Side-chain changes in a minibinder against Lsr2

The target is Lsr2, a nucleoid-associated protein of Actinomycetota.

Target sequence: MAQKVQVLLVDDLDGSEAEETVSFGLDGSSYEIDLSSSNAKRLREELAPFIEAARKVPAKRGAAKGKAKGKQRTVLSRERSAQIRAWAQQQGKPISERGRIPKSIVDEYEAAHR

The site spans strands, a helix and a loop. The target's Leu13, Phe24, Tyr31, Ile33, Leu35 and Leu43 offer a hydrophobic surface, with acidic Asp12, Asp34 and Glu46 nearby. The binder has 65 residues and meets this site with two helices.

Starting binder: SLEERRRALERRLRLHESLEFLTEIAIVVMGRKNGASRSEIMRALRASRRVYQAEQREIRKAINQ

Computed backbone of the complex, before any changes:
Amino acid sequence: MAQKVQVLLVDDLDGSEAEETVSFGLDGSSYEIDLSSSNAKRLREELAPFIEAARKVPAKRGAAKGKAKGKQRTVLSRERSAQIRAWAQQQGKPISERGRIPKSIVDEYEAAHR
Amino acid sequence: SLEERRRALERRLRLHESLEFLTEIAIVVMGRKNGASRSEIMRALRASRRVYQAEQREIRKAINQ
Repeated sequence: MAQKVQVLLVDDLDGSEAEETVSFGLDGSSYEIDLSSSNAKRLREELAPFIEAARKVPAKRGAAKGKAKGKQRTVLSRERSAQIRAWAQQQGKPISERGRIPKSIVDEYEAAHR
Repeated sequence: SLEERRRALERRLRLHESLEFLTEIAIVVMGRKNGASRSEIMRALRASRRVYQAEQREIRKAINQ
């Protein structure tokens, strides 16, 4: 019998089940709020007129040029990270289910999957 | 005209509903920043909703005459 483990989020406005965490910033501060799908949609809709009127500024990336991140799209990076993590776990290597994958493990994966 | 009045009241109601929602977001976000507990935030949300909903009821009555 298969079991499914889920992280349950609670909507910060009404206490219902949240389905996403919305991130936003204002004046150099960053905020997150857990929302149901309907409340997340509504937040984006309420912000849309402001976003449409605003000038878009390129996102800051820190020292991203020193990393291979620039060659990967965000979705592909997540998929690749999940592949590497799963492989490392199968090999019995010391790796967490989350967080940054050590470069040594990435190098081992790439060497093994040429 | 009566049509212009009704449309203006409907526009006012929609703006009021938008303000209510954005105010609730602000209550949560600023409450957390200021160290308010979950129960304090929920209390503030309930109070805010009561005020906004009472005003929305009055606007809806005006729309329906």

All structures and changes in binding described here are computed, not measured. Each candidate makes changes to the current lead, which at first is the starting binder.

Is binding enhanced by Val28→Ala, Met30→Lys and Leu45→Met? Val28 rests against target Asp12 and Ile33, Leu45 meets target Leu13, and Met30 has no lasting partner. No, predicted binding is greatly diminished. The candidate cannot be placed reliably on the target, so there are no contacts to explain the loss.

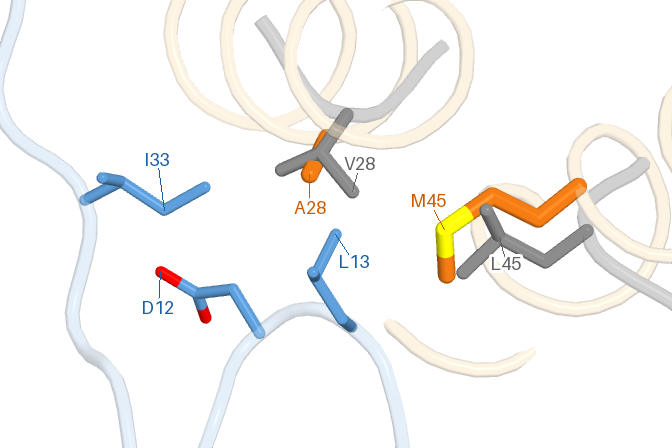
Val28→Ala and Leu45→Met, with old side chains gray, new ones orange, and target Asp12, Leu13 and Ile33 blue. Dashes in these pictures mark polar contacts in a single prediction; a bond that most other predictions lack is treated as absent in the text.

Were the binder to carry Val28→Ala and Met30→Lys with Arg32→Lys, replacing an arginine salt-bridged to target Asp12, how would it fare? Likely worse than the current lead. Lys32 pairs with both target Asp12 and Asp34, but Ala28 only grazes the surface and Lys30 finds no partner. Reduced packing may outweigh the added salt bridge in this setting.

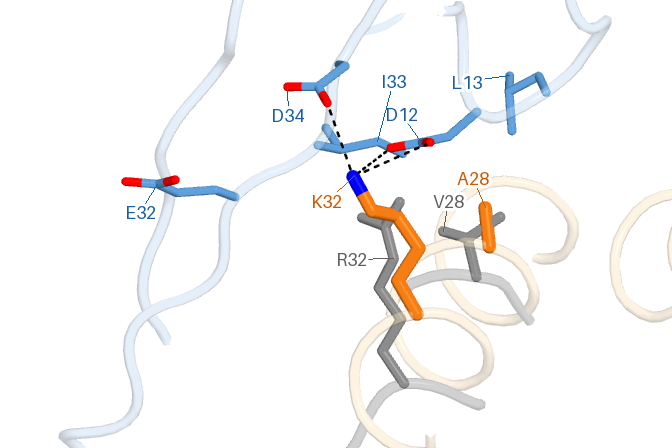
Arg32→Lys and Val28→Ala beside target Asp12, Leu13, Ile33 and Asp34.

Does combining Glu24→Asp, Val29→Ala and Arg32→Lys improve binding, or is it a liability? Glu24 brushes target Leu13, Val29 lies against target Phe24 and Tyr31, and Arg32 pairs with target Asp12. It improves predicted binding, and this candidate becomes the current lead. Asp24 and Ala29 keep the old contacts, while Lys32 adds a salt bridge to target Asp34. Elsewhere, Ile25 reaches target Phe24, Val28 reaches target Leu13, and Lys33 hydrogen-bonds to the backbone of target Ser30. The smaller alanine may let the helix settle closer, though its effect is not isolated.

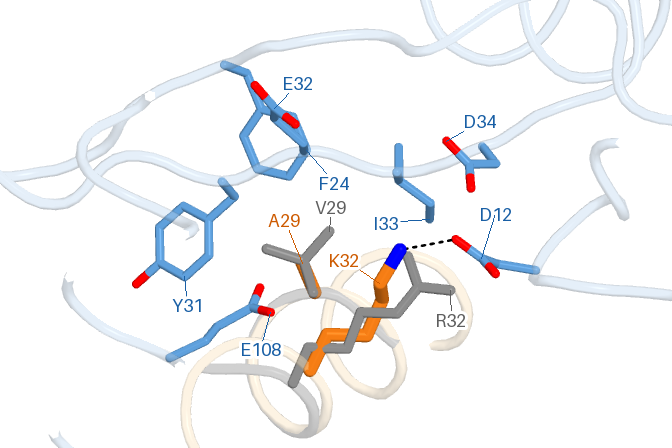
Arg32→Lys and Val29→Ala near target Asp12, Phe24, Tyr31 and Asp34, with the old binder laid onto the new pose.

Gain, loss or no change from Ala29→Gly, Met30→Gly and Arg38→Ser? Ala29 sits against target Phe24 and Tyr31, and Met30 skims the latter. Arg38, on the second helix, bonds to the target's Asp11 backbone and pairs with its Asp12. A large predicted loss, with no dependable bound structure. Adjacent glycines probably loosen the first helix, and serine cannot replace the salt bridge.

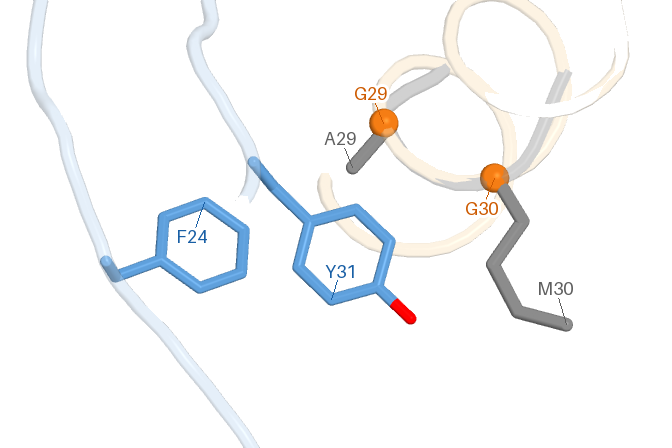
Ala29→Gly and Met30→Gly near target Phe24 and Tyr31, with the candidate laid onto the earlier pose.

Is binding enhanced by Ile25→Glu, Met30→Gln and Arg38→Tyr? Ile25 nestles among target Leu13, Phe24, Ile33, Leu35 and Leu43, while Met30 skims target Tyr31 and Arg38 holds the target's acidic loop. No, it is predicted to fall sharply, and no clear binding position emerges. Burying a carboxylate among hydrophobic residues is a likely cost.

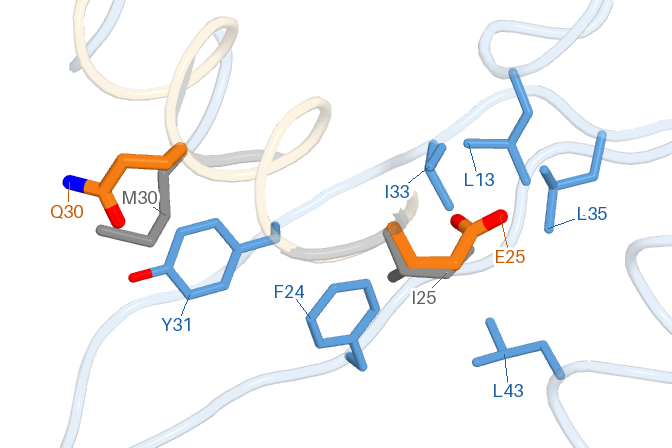
Ile25→Glu and Met30→Gln, laid onto the earlier pose, near target Leu13, Phe24, Tyr31 and Ile33.

How would the binder fare with Val28→Ala, Met30→Lys and Lys61→Arg? Val28 contacts target Asp12, Leu13 and Ile33, Met30 skims target Tyr31, and Lys61 has no steady partner. Likely better, and all three changes are carried forward. Ala28 touches only lightly, but Lys30 lies against target Tyr31, and Asp24 and Leu45 close onto target Leu13. Arg61 stays unengaged. The changes at 28 and 30 accompany losses in the starting binder, so their value may depend on neighbors such as Ala29.

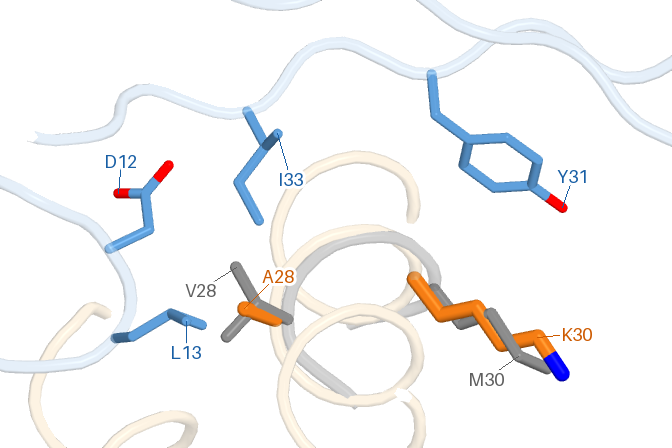
Val28→Ala and Met30→Lys beside target Asp12, Leu13, Tyr31 and Ile33.

Do Ser18→Pro, Lys30→Arg and Arg38→Ile improve binding, or are they a liability? Ser18 hydrogen-bonds to target Glu46, Lys30 meets target Tyr31, and Arg38 touches target Val10 while pairing with target Asp12. They are a serious predicted liability. The hydrogen bond and salt bridge vanish and Arg30 hardly reaches the tyrosine, although Met42 gains contact with target Leu13 and Asp14. Proline may also distort the helix.

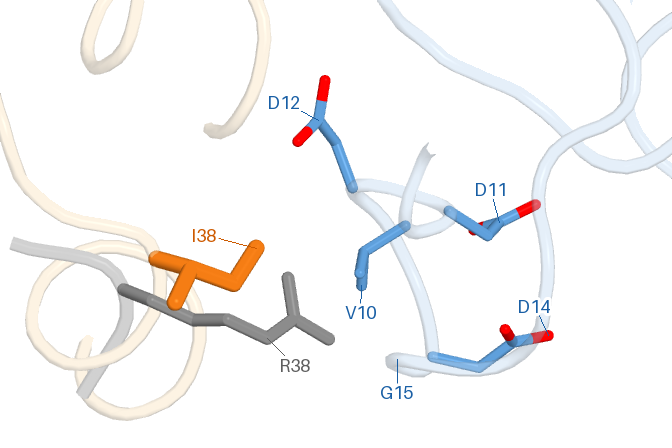
Arg38→Ile beside target Val10, Asp11 and Asp12.

Gain, loss or no change from Phe21→Asp, Leu22→Phe and Leu45→Ile? Phe21 lies among target Leu13, Asn39, Arg42, Leu43 and Glu46, Leu22 touches that glutamate, and Leu45 meets target Leu13. A heavy computed loss, leaving the complex uncertain. Aspartate removes a broad nonpolar contact and brings negative charge near target Glu46, which plausibly contributes.

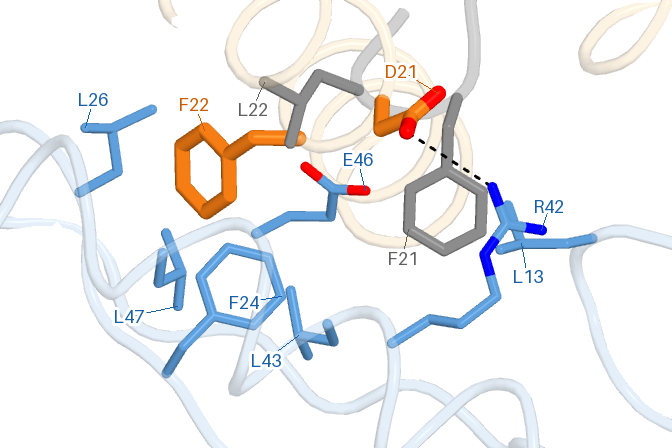
Phe21→Asp and Leu22→Phe near target Leu13, Arg42, Leu43 and Glu46.

Is binding enhanced by Phe21→Tyr, Ala28→Asn and Lys33→Met? Phe21 spans the target's helix and Leu13, Ala28 grazes the surface, and Lys33 engages the target's Ser30 backbone and Tyr31. No, modelled binding is much diminished, and the binder's position is unresolved. Methionine cannot make lysine's side-chain hydrogen bond, and asparagine may crowd a close approach.

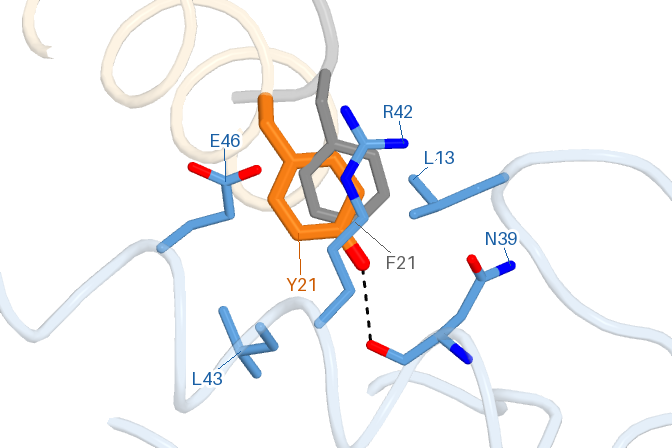
Phe21→Tyr among target Leu13, Asn39, Arg42, Leu43 and Glu46.

Were the binder to carry Ile25→Leu, Ala29→Ser and Lys32→Glu, how would it fare? Ile25 and Ala29 cover the hydrophobic patch, and Lys32 bridges target Asp12 and Asp34. Likely far worse than the current lead, with no trustworthy placement. Repulsion between Glu32 and those aspartates is a reasonable suspect, though the subtler changes may matter too.

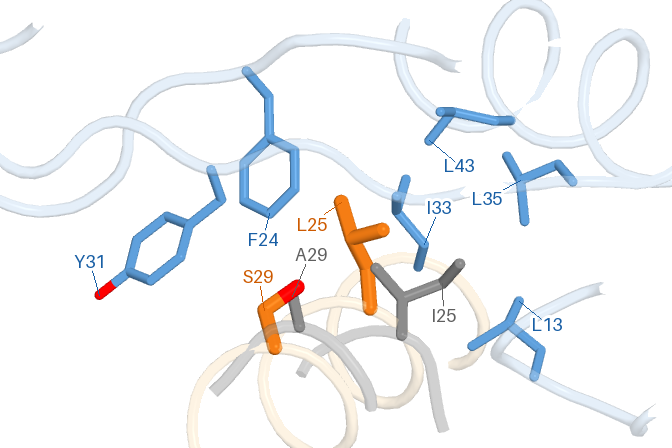
Ile25→Leu and Ala29→Ser near target Leu13, Phe24, Tyr31 and Ile33.

Do Phe21→Met, Ala29→Leu and Lys30→Leu help binding, or hinder it? Phe21 leans on the target's helix, Ala29 on target Phe24 and Tyr31, and Lys30 on that tyrosine. They are predicted to hinder it severely, and no convincing complex forms. All three replacements are hydrophobic, which suggests that shape matters: methionine lacks a flat ring, and leucine may overfill position 29.

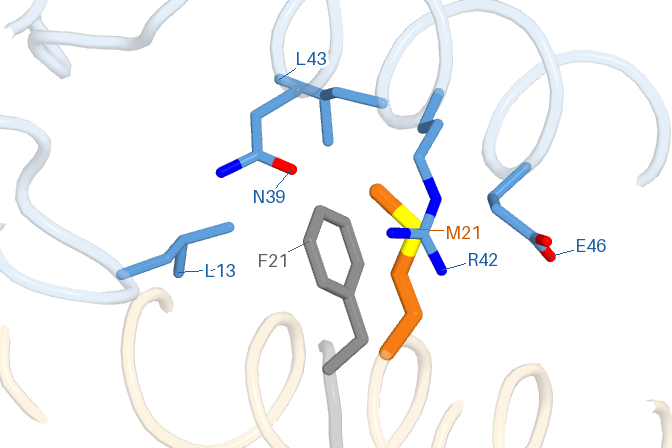
Phe21→Met among target Leu13, Asn39, Arg42, Leu43 and Glu46.

Gain, loss or no change from Glu17→Trp, Lys33→Thr and Met42→Leu? The backbone of Glu17 bonds to target Arg42, Lys33 engages target Ser30 and Tyr31, and Met42 brushes target Asp12 and Leu13. A large loss is expected. Trp17 keeps the backbone bond and Leu42 remains marginal. Thr33 still meets the tyrosine but drops the hydrogen bond to target Ser30, which may explain part of the decline.

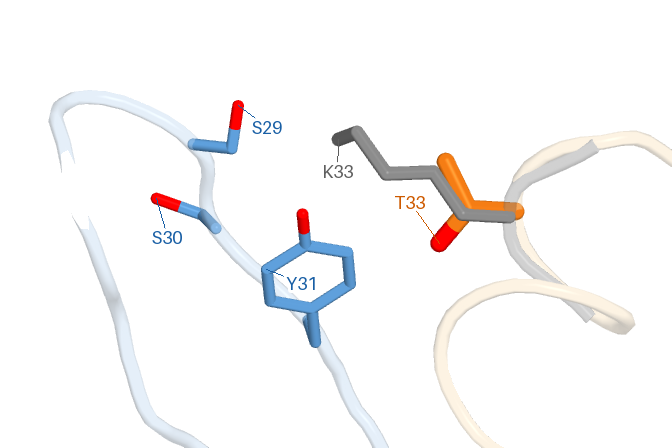
Lys33→Thr beside target Ser29, Ser30 and Tyr31.

Is binding enhanced by Ala29→Lys, Lys30→Gln and Ile41→Thr? Ala29 faces target Phe24 and Tyr31, Lys30 shares that tyrosine, and Ile41 just reaches target Asp12. No, it is predicted to be far weaker. The bound arrangement is uncertain, but a long, charged lysine probably fits poorly where alanine meets the aromatic rings.

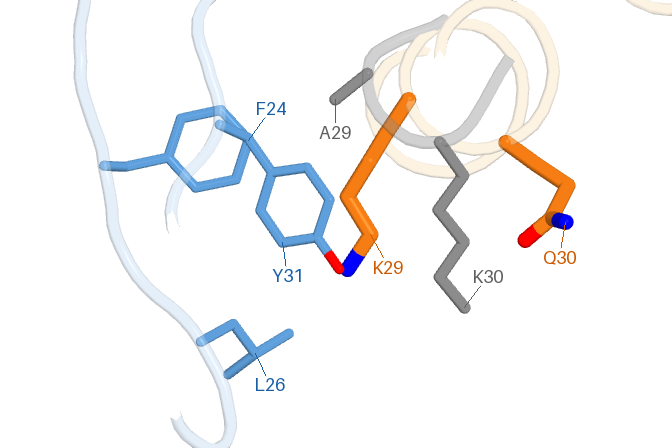
Ala29→Lys and Lys30→Gln near target Phe24, Leu26 and Tyr31.

How would a binder carrying Asp24→Glu, Lys32→Arg and Ile41→Phe compare with the current lead? Asp24 rests on target Leu13, Lys32 pairs with target Asp12 and Asp34, and Ile41 grazes target Asp12. Likely much worse. Glu24 keeps its contact, and Arg32 retains both salt bridges while touching target Glu32. Phe41 presses on target Asp12, and Arg49 loses its hydrogen bond to the target's Leu13 backbone. The bulky ring may displace the second helix.

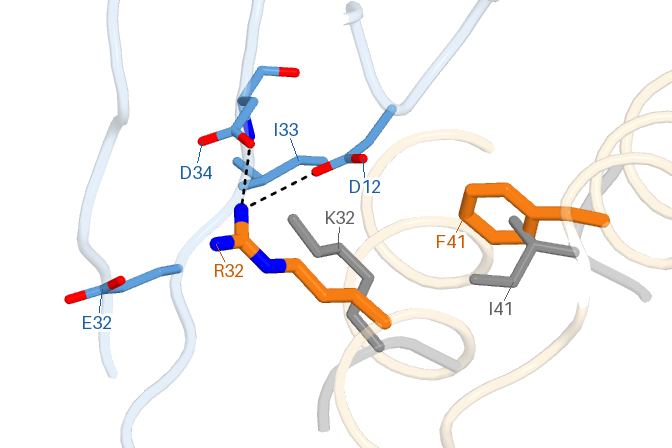
Lys32→Arg and Ile41→Phe beside target Asp12, Glu32, Ile33 and Asp34.

Do Ser18→Ile, Ile25→Thr and Ala29→Lys improve binding, or are they a liability? Ser18 bonds to target Glu46, Ile25 fills the hydrophobic center, and Ala29 meets target Phe24 and Tyr31. They are a major computed liability, with no reliable fit to the site. A lost hydroxyl at 18, less nonpolar surface at 25 and crowding at 29 could each contribute.

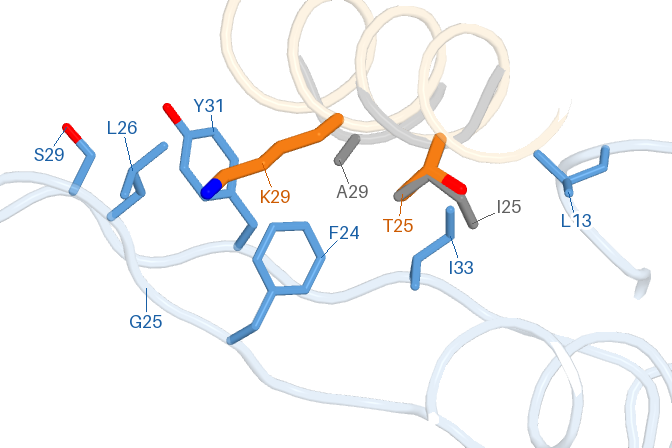
Ile25→Thr and Ala29→Lys, laid onto the earlier pose, near target Leu13, Phe24, Tyr31 and Ile33.

Gain, loss or no change from Lys32→Arg, Ile41→Val and Arg49→Asn? Lys32 bridges target Asp12 and Asp34, Ile41 skims the former, and Arg49 bonds to the target's Leu13 backbone. A predicted loss. Arg32 keeps both salt bridges and Val41 still touches lightly, but Asn49 makes no lasting contact and Asp24 slips off target Leu13. Asparagine is probably too short to hold that loop.

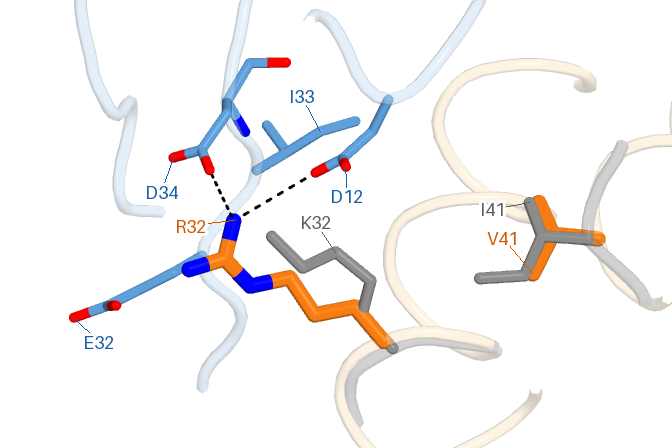
Lys32→Arg and Ile41→Val beside target Asp12, Glu32, Ile33 and Asp34.

Is binding enhanced by Phe21→Tyr, Arg38→Lys and Leu45→Phe? Phe21 lies against the target's helix, Arg38 engages target Val10 and Asp12, and Leu45 meets target Leu13. No, predicted binding is greatly diminished. Tyr21 adds hydrogen bonds to target Asn39 and Phe45 keeps its contact, but Lys38 disengages despite its charge. Glu17 loses its bond to target Arg42, and Asp24 and Arg49 release target Leu13. These losses seem to outweigh the new bonds.

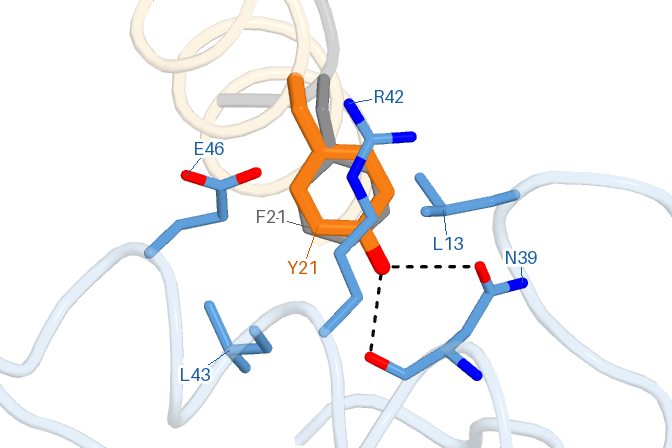
Phe21→Tyr with target Leu13, Asn39, Arg42, Leu43 and Glu46.

Were the binder to carry Arg7→Lys, Phe21→Tyr and Arg49→Gln, how would it fare? Arg7 has no steady partner, Phe21 rests on the target's helix, and Arg49 holds the target's Leu13 backbone. Likely worse than the current lead. Neither Lys7 nor Gln49 engages the target. Tyr21 again bonds to target Asn39, while Glu17 and Asp24 again lose their contacts. In both of these tyrosine complexes Leu22 reaches target Leu47, hinting that the hydroxyl shifts the first helix.

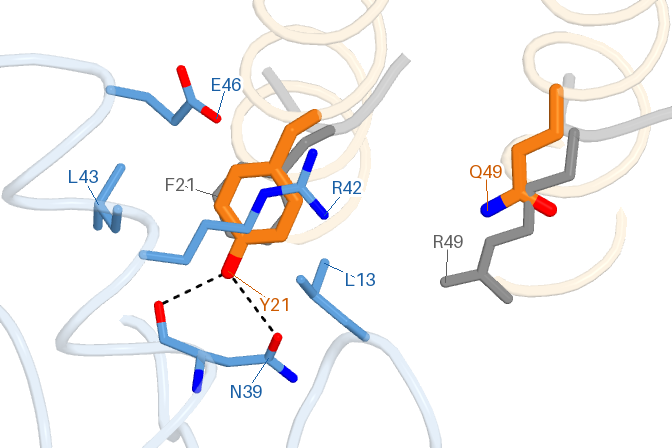
Phe21→Tyr and Arg49→Gln near target Leu13, Asn39, Arg42, Leu43 and Glu46.

The best design overall is the current lead, which carries Glu24→Asp, Val28→Ala, Val29→Ala, Met30→Lys, Arg32→Lys and Lys61→Arg. It is predicted to bind far better than the starting binder, and its interface is modelled with confidence.

Final binder: SLEERRRALERRLRLHESLEFLTDIAIAAKGKKNGASRSEIMRALRASRRVYQAEQREIRRAINQ

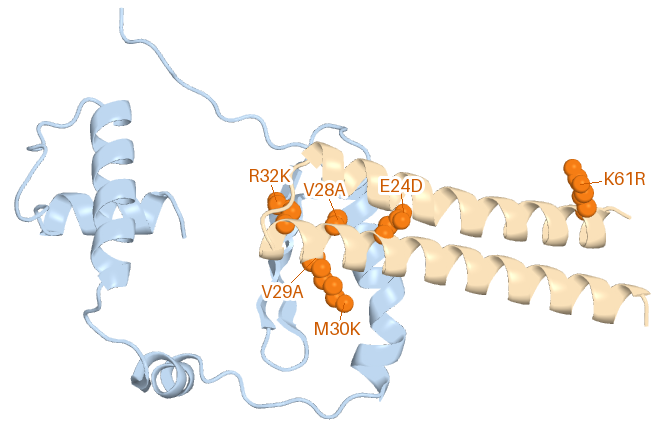
The final complex, with the target pale blue, the binder pale orange, and side chains that differ from the start as orange spheres.

The predictions favor a first helix with hydrophobic anchors beside small residues, although every candidate combines changes and each position's preference is therefore an inference. Phe21 lies between the target's helix and Leu13, and Ile25 fills the hydrophobic center. Alanine suits position 29, opposite target Phe24 and Tyr31, and in that setting it suits 28 too.

Around this core, the predictions favor polar side chains with the reach to meet their partners. Lys32 and Arg38 answer the target's aspartates, Lys30 and Lys33 lie along target Tyr31, and Ser18 bonds to target Glu46. Lys33 and Arg49 hold the target's backbone at Ser30 and Leu13 respectively, while Asp24 and Leu45 rest against that leucine. The predictions argue against acidic residues at 21, 25 or 32, bulk at 29 or 41, glycine or proline within the first helix, and shorter side chains at 33, 38 or 49. An added hydrogen bond, such as tyrosine offers at 21, is not enough when contacts elsewhere are lost.